Tuning a minibinder against a reactive intermediate/imine deaminase

A histidine sits on a helix of the target, the reactive intermediate/imine deaminase of Gammaproteobacteria, in a site that mixes leucines with polar and charged side chains. Every structure and every verdict on binding here comes from computation, not measurement.

Target sequence: MTTTKTSQAPAAIGPYSQACSFGGLTFVSGQLGLVPETGLLVSDDVVDQSHQALLNLKAIASAERLLMTDIVKLTLYLVDLSDFKRVNDVLSQTLLEPYPARATVGVAALPMGAKIEIDAIIANTHG

Starting binder, 87 residues: GETPLEAVRNDKRLQELKRQLRKHPYHLSIFIEPDGKVFKNGKLKTVYKYTLSVERKRGAPETEEAERIAEQAYERVRKIFEELAKQ

This is the structural model for those sequences.
Amino acid sequence: MTTTKTSQAPAAIGPYSQACSFGGLTFVSGQLGLVPETGLLVSDDVVDQSHQALLNLKAIASAERLLMTDIVKLTLYLVDLSDFKRVNDVLSQTLLEPYPARATVGVAALPMGAKIEIDAIIANTHG
Amino acid sequence: GETPLEAVRNDKRLQELKRQLRKHPYHLSIFIEPDGKVFKNGKLKTVYKYTLSVERKRGAPETEEAERIAEQAYERVRKIFEELAKQ
């Protein structure tokens, strides 16, 4: 098992890695809409947070020389499921076909008062 | 006013260029981030920036046609954000 560490995504501030790779898969820790340089939420808007979370995910994948198209599973955690359509619009502009498997669930709260968290499983498909 | 996400999603020219790129296949992703605030027309308004990522699928050849379409997509996104800045 190997772990990922990059300064291009928010630093791990607890007992977790940004990602761990095992068995031909890379498991990415849930990404919040935190700006890597500040560690603070990009804004209180779920759309802004979705874009930032996906940028953080992209940075972690890139550190392993993996692409967004290598993602095989996404899990979305939303504090407010009424945001579903707006979040889908973000994903449609940032994800590439073929789309990964996906779950979207409502949660009572997220760390830092975030409105969305996104985790991912990425296939190690270095060709 | 129209949000940046709405402007990108609703721009038929951009969505057509994105579809054309997929045939090569090239994939276009657009990320939108707040980039500060400005005082305009008596209001504090968020300024946005964008990141455009064009990825060639693994093993796909680079072609002049795909690169030309990508250039048109870059230019179209720039125009969308220029128009948003006028609001």

The binder's first strand runs past the target's Leu96, Thr94, Leu55 and that histidine, His51. Its first two helices meet the target around Asp89 and Gln93, and a loop reaches target Asp70. Each step makes one or more replacements in the reference, the best design so far, and they carry forward only if the variant becomes the new reference.

Problem: What does Gln15Ser/His27Met do, in the binder's second helix and first strand?

Solution: Predicted affinity falls. In the reference, Gln15 hydrogen-bonds to target Gln93 and His27 rests against target Leu96. The variant cannot be placed reliably, and neither replacement can be blamed alone.

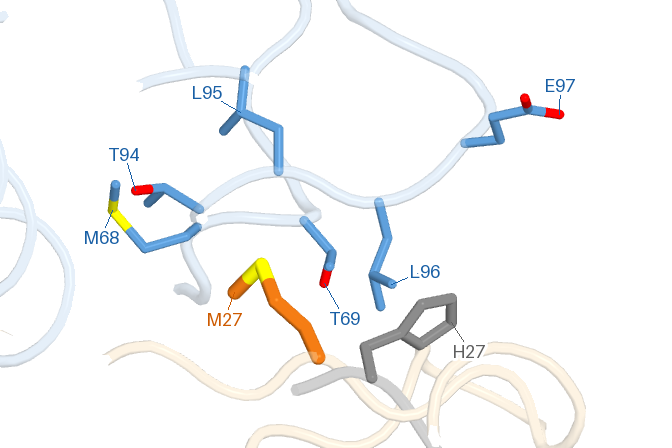
His27Met near target Thr94, Leu95 and Leu96, with the old side chain gray, the new one orange and target residues blue. Throughout, dashed lines are the polar contacts of just the one model drawn; some don't hold up in repeat predictions, and the text doesn't count them.

Problem: How does Ser29Met fare in the first strand?

Solution: It is predicted to stabilize the complex and becomes the reference. Serine hydrogen-bonds to the backbone of target Thr94; methionine gives up that bond but touches both Thr94 and target Met68. The added nonpolar contact probably also outweighs the loss of binder Gln15's bond to target Gln93.

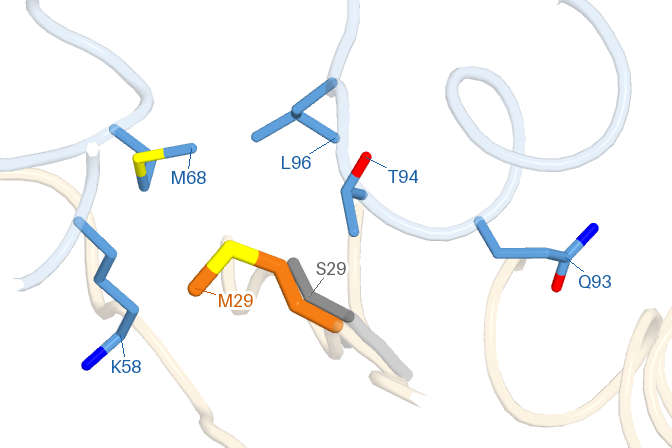
Ser29Met with target Met68 and Thr94.

Problem: What follows from His27Ala, on the same strand?

Solution: The predicted loss is large. Histidine lies against target Thr69, Leu95 and Leu96 and hydrogen-bonds to the backbone of Thr94. No dependable model of the variant emerges, but a methyl group presumably cannot do either job.

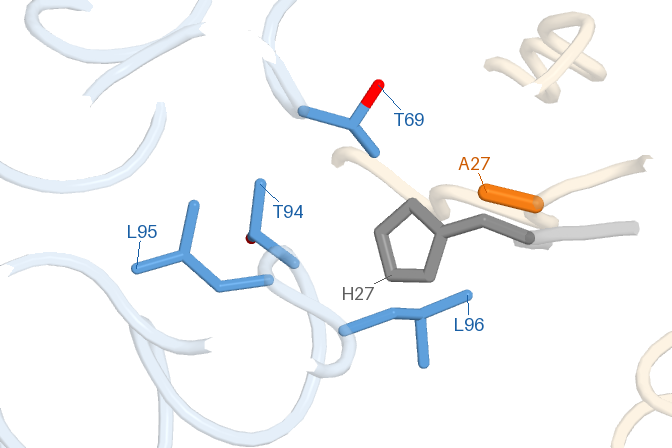
His27Ala with target Thr69, Thr94, Leu95 and Leu96.

Problem: What does Leu5Ile do in the first helix?

Solution: Predicted affinity falls sharply. Leucine fits against target Val47, Asp89 and Val90. Isoleucine is the same size but branches nearer the backbone, which may suit this patch or the helix less well; its placement is too uncertain to tell.

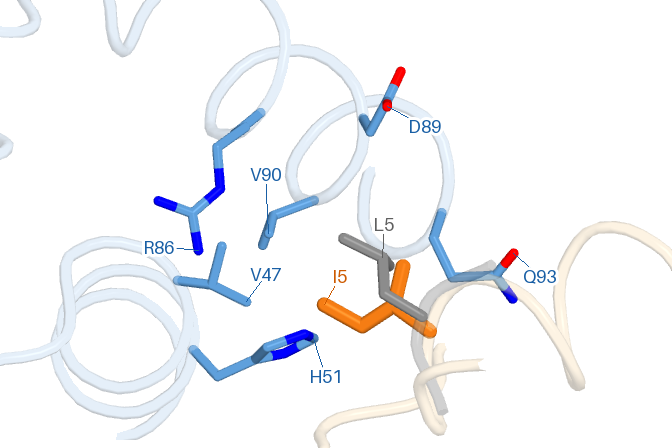
Leu5Ile with target Val47, Asp89 and Val90.

Problem: How does the first strand take Phe31Thr?

Solution: The variant comes out far behind in the prediction. The phenyl ring spans target Leu54, Leu55, Lys58 and Thr94. Small, polar threonine probably leaves that surface uncovered, though there is no trustworthy bound arrangement to inspect.

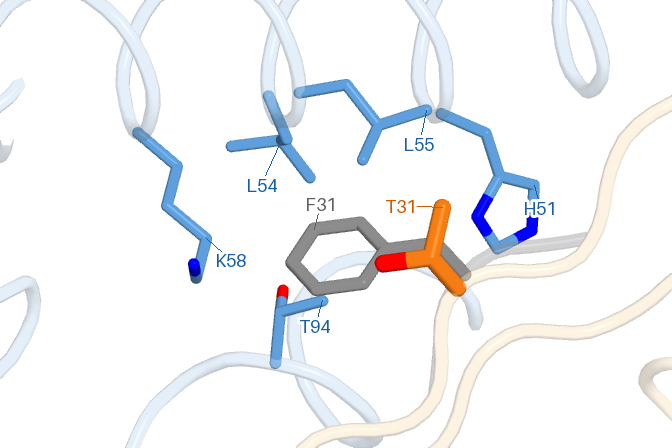
Phe31Thr, laid onto the reference's pose, with target Leu54, Leu55, Lys58 and Thr94.

Problem: What happens with Glu33Ile, further along that strand?

Solution: The modelled interface improves, giving a new reference. Glutamate touches only target Leu55, whereas isoleucine also meets His51 and Gln52. A branched nonpolar side chain plausibly suits both the strand and this helix face. Elsewhere, binder Tyr48 gains a hydrogen bond to target Asp48, and binder Val8 leaves target Gln93.

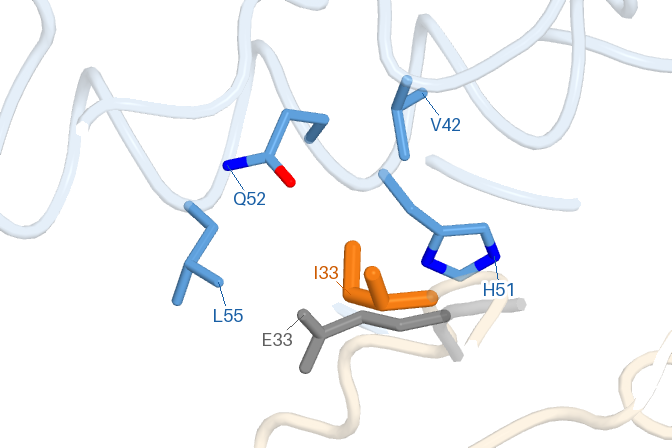
Glu33Ile with target His51, Gln52 and Leu55.

Problem: How does Glu55Met fare in the binder's second strand?

Solution: It is predicted to destabilize the complex. Glutamate hydrogen-bonds to the backbone of target Met68 and Thr69. Methionine touches target Leu67 and Thr69 but makes neither bond, a likely cause of the loss. Binder His27 also loses its bond to target Thr94.

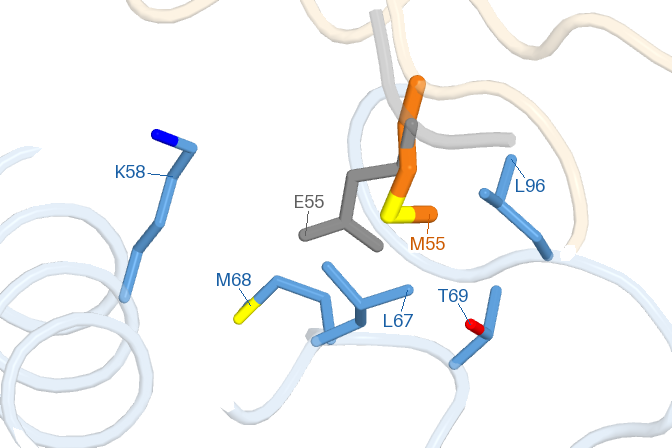
Glu55Met with target Leu67, Met68 and Thr69.

Problem: What comes of Phe31Trp/Arg58His, in the first strand and a loop?

Solution: Predicted affinity drops steeply. The pair enlarges the ring facing target Leu54 and Leu55 and removes an arginine that forms a salt bridge with target Asp70 and hydrogen bonds with Thr125 and the Arg65 backbone. The variant has no reliable placement, and either replacement could be responsible.

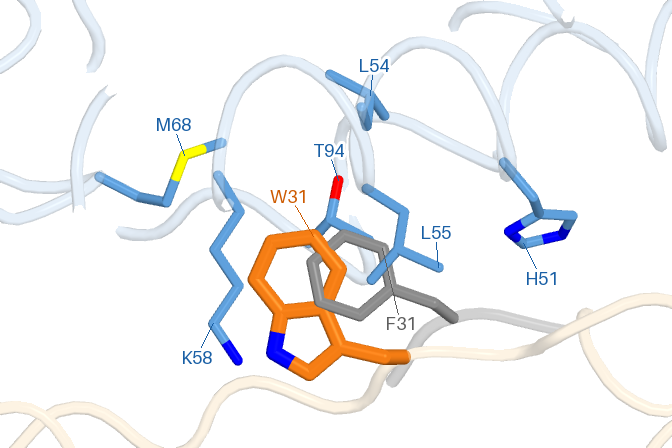
Phe31Trp with target Leu54, Leu55, Lys58 and Thr94.

Problem: What is the effect of Ile32Met in the first strand?

Solution: The modelled interface deteriorates. Both residues lean on target His51, but only isoleucine bonds to it through the backbone. Its branched side chain may hold the strand in the shape that bond needs.

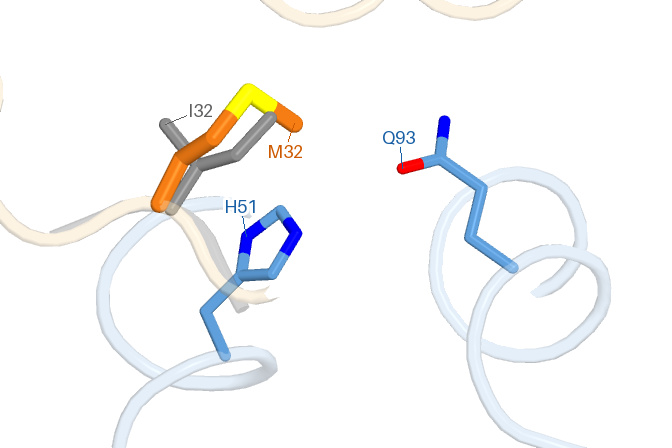
Ile32Met with target His51 and Gln93.

Problem: How does His27Val compare with the reference?

Solution: It comes out behind in the prediction. Valine keeps contact with target Thr69 and Leu96 but loses Leu95 and the hydrogen bond to the Thr94 backbone. Nonpolar contact alone seems insufficient here.

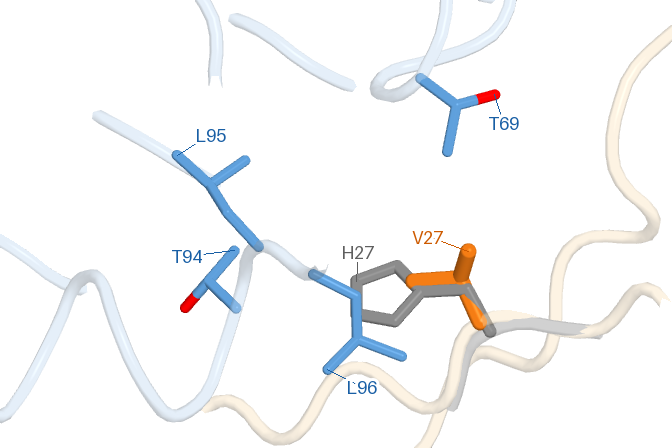
His27Val with target Thr69, Thr94, Leu95 and Leu96.

Problem: What does Ile32Tyr bring?

Solution: It brings a predicted loss. Tyrosine hydrogen-bonds to target His51 and Gln93, but the backbone bond to His51 disappears, as with methionine. Binder Lys18 and Ile30 also lose their bonds to Gln93, so the new bonds apparently fail to repay the disturbance.

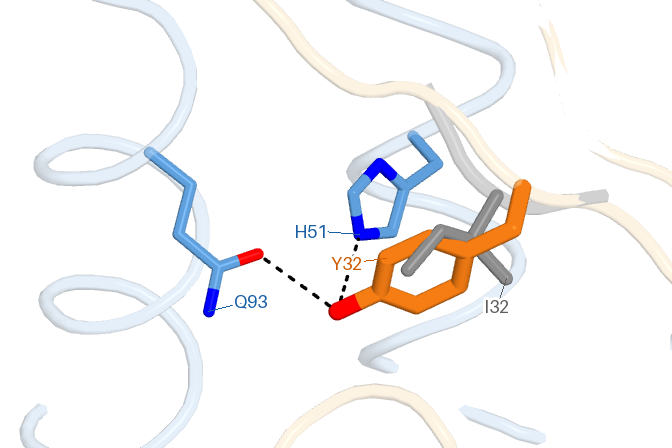
Ile32Tyr with target His51 and Gln93.

Problem: How does Lys18Leu fare in the second helix?

Solution: Predicted affinity rises, and this variant becomes the reference. Lysine hydrogen-bonds to target Gln93, which leucine only grazes, and binder Ile30 loses its backbone bond to Gln93 too. The benefit may be indirect: binder Val8 regains Gln93, while binder Arg9 gains hydrogen bonds to target Ser92 and the Asp89 backbone.

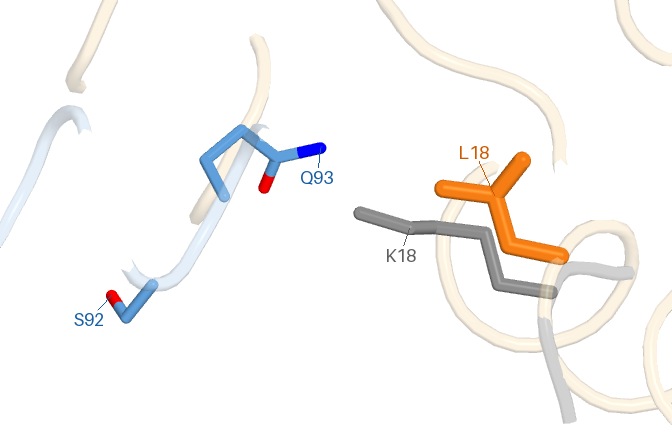
Lys18Leu with target Ser92 and Gln93.

Problem: What follows from Glu55Ile?

Solution: It is predicted to destabilize the complex greatly. Isoleucine touches only target Thr69, giving up Leu67, Met68 and glutamate's bonds to the target backbone. Binder Arg9 also loses its new hydrogen bonds, which may deepen the loss.

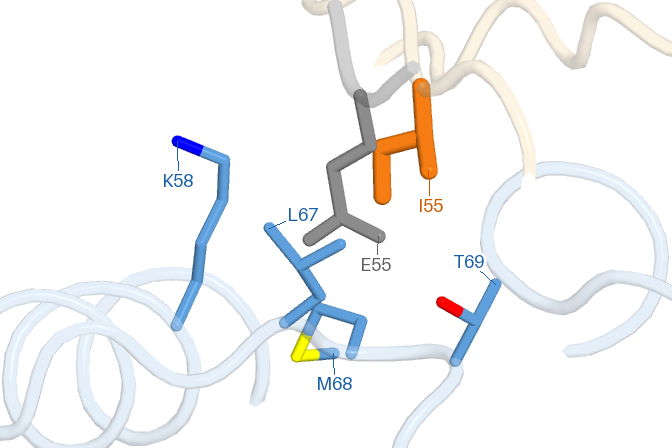
Glu55Ile with target Leu67, Met68 and Thr69.

Problem: What does Pro34Tyr do in the first strand?

Solution: Predicted affinity falls. Tyrosine keeps proline's contacts with target Val42 and Asp48 and adds Ser43. However, binder Ile33 loses target His51 and Gln52, and binder Tyr48 no longer rests on Asp48, suggesting that the bulky ring displaces its neighbours.

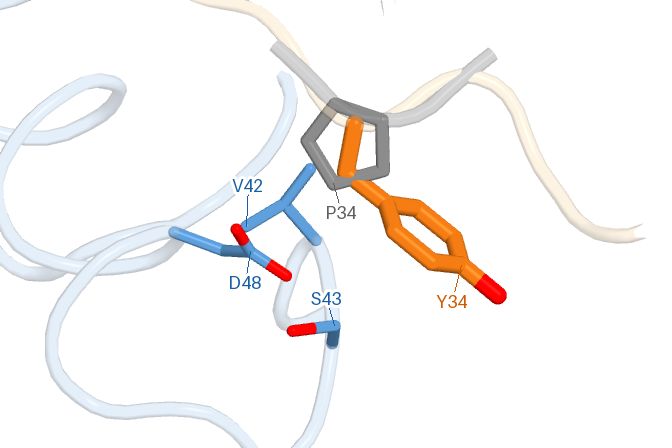
Pro34Tyr with target Val42, Ser43 and Asp48.

Problem: How does Arg9Asn/Glu55Gln fare, in the first helix and second strand?

Solution: The modelled interface deteriorates. Asparagine only brushes target Asp89 and Gln93, lacking arginine's salt bridge to Asp89 and bond to Ser92. Glutamine keeps target Leu67 but not the backbone bonds to Met68 and Thr69. Both charges may matter, but this step cannot separate them.

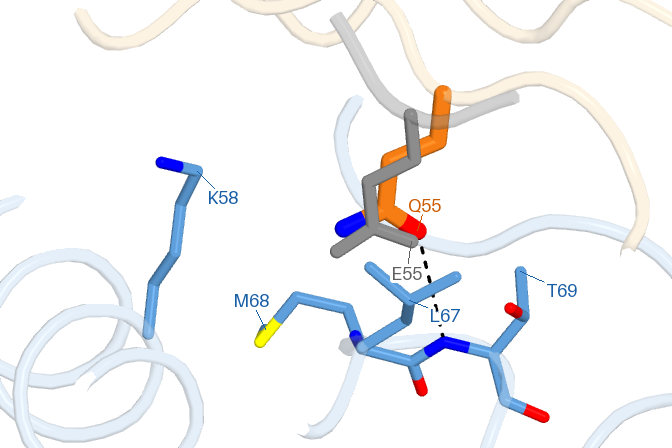
Glu55Gln with target Leu67, Met68 and Thr69.

Problem: What comes of Pro25Gly/Thr51His, in a loop and the second strand?

Solution: The pair yields a predicted gain and joins the reference. Position 25 has no lasting target contact either way. The binder's new His51 settles against target Leu55, which threonine hardly reaches. Binder Glu55 also gains a salt bridge with target Lys58. These contacts may explain the gain, though neither replacement is tested alone.

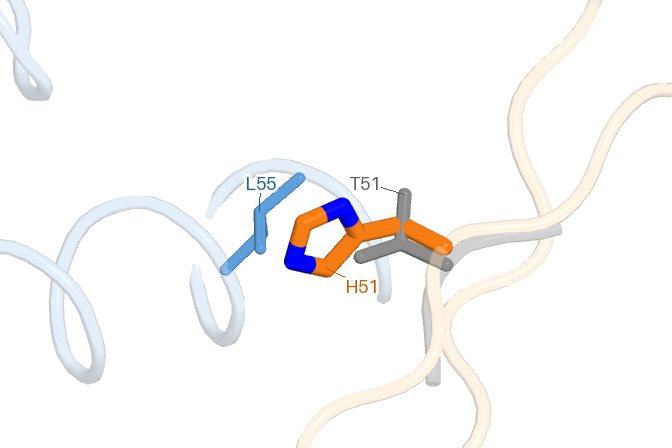
Thr51His with target Leu55.

Problem: What is the effect of Arg76Glu in the third helix?

Solution: Predicted affinity is about unchanged, and the reference stays. Neither side chain holds a contact with the target, which probably explains why reversing the charge matters so little.

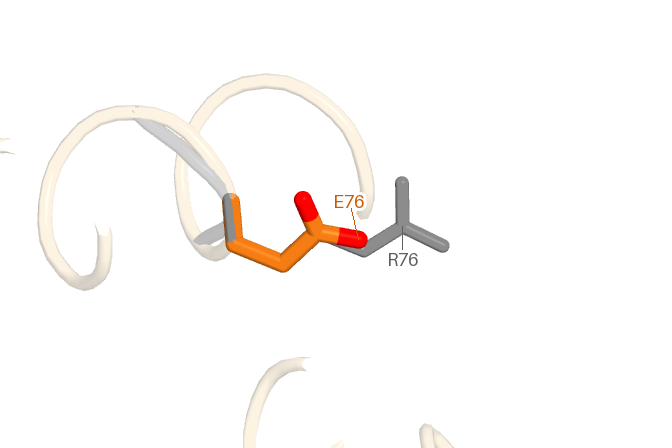
Arg76Glu, with no target residue near enough to draw.

The best design overall carries Lys18Leu/Pro25Gly/Ser29Met/Glu33Ile/Thr51His. It comes out far ahead of the start in the prediction, with a confidently modelled interface.

Final sequence: GETPLEAVRNDKRLQELLRQLRKHGYHLMIFIIPDGKVFKNGKLKTVYKYHLSVERKRGAPETEEAERIAEQAYERVRKIFEELAKQ

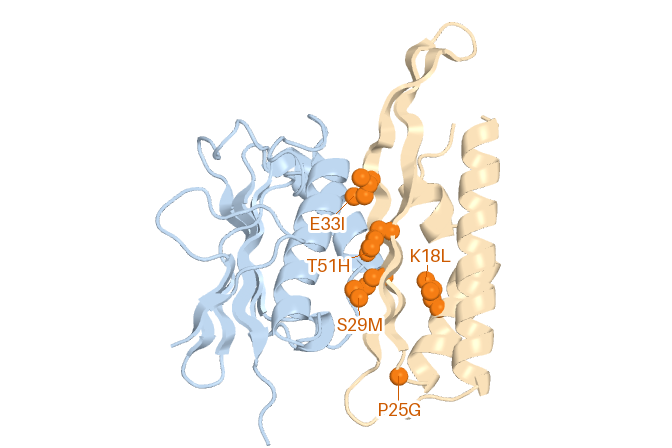
The final complex, with the target pale blue, the binder pale orange and side chains that differ from the start as orange spheres.

Against this target, the predictions favor a largely nonpolar first strand: methionine at 29 for target Met68, phenylalanine at 31 for target Leu54 and Leu55, isoleucines at 32 and 33 around target His51, and compact proline at 34. They also prefer leucine at 5, against target Val90, and at 18, where the benefit seems indirect. Glycine at 25 and histidine at 51 are favored as a pair.

Around this core, the predictions favor polar partners: binder His27 and Glu55 bonding to the target's backbone and, on evidence from paired replacements only, binder Arg9 and Arg58 facing target Asp89 and Asp70. They argue against nonpolar side chains at 27 or 55, a small polar one at 31, isoleucine at 5, and longer or bulkier ones at 32 or 34, even when these add contacts of their own.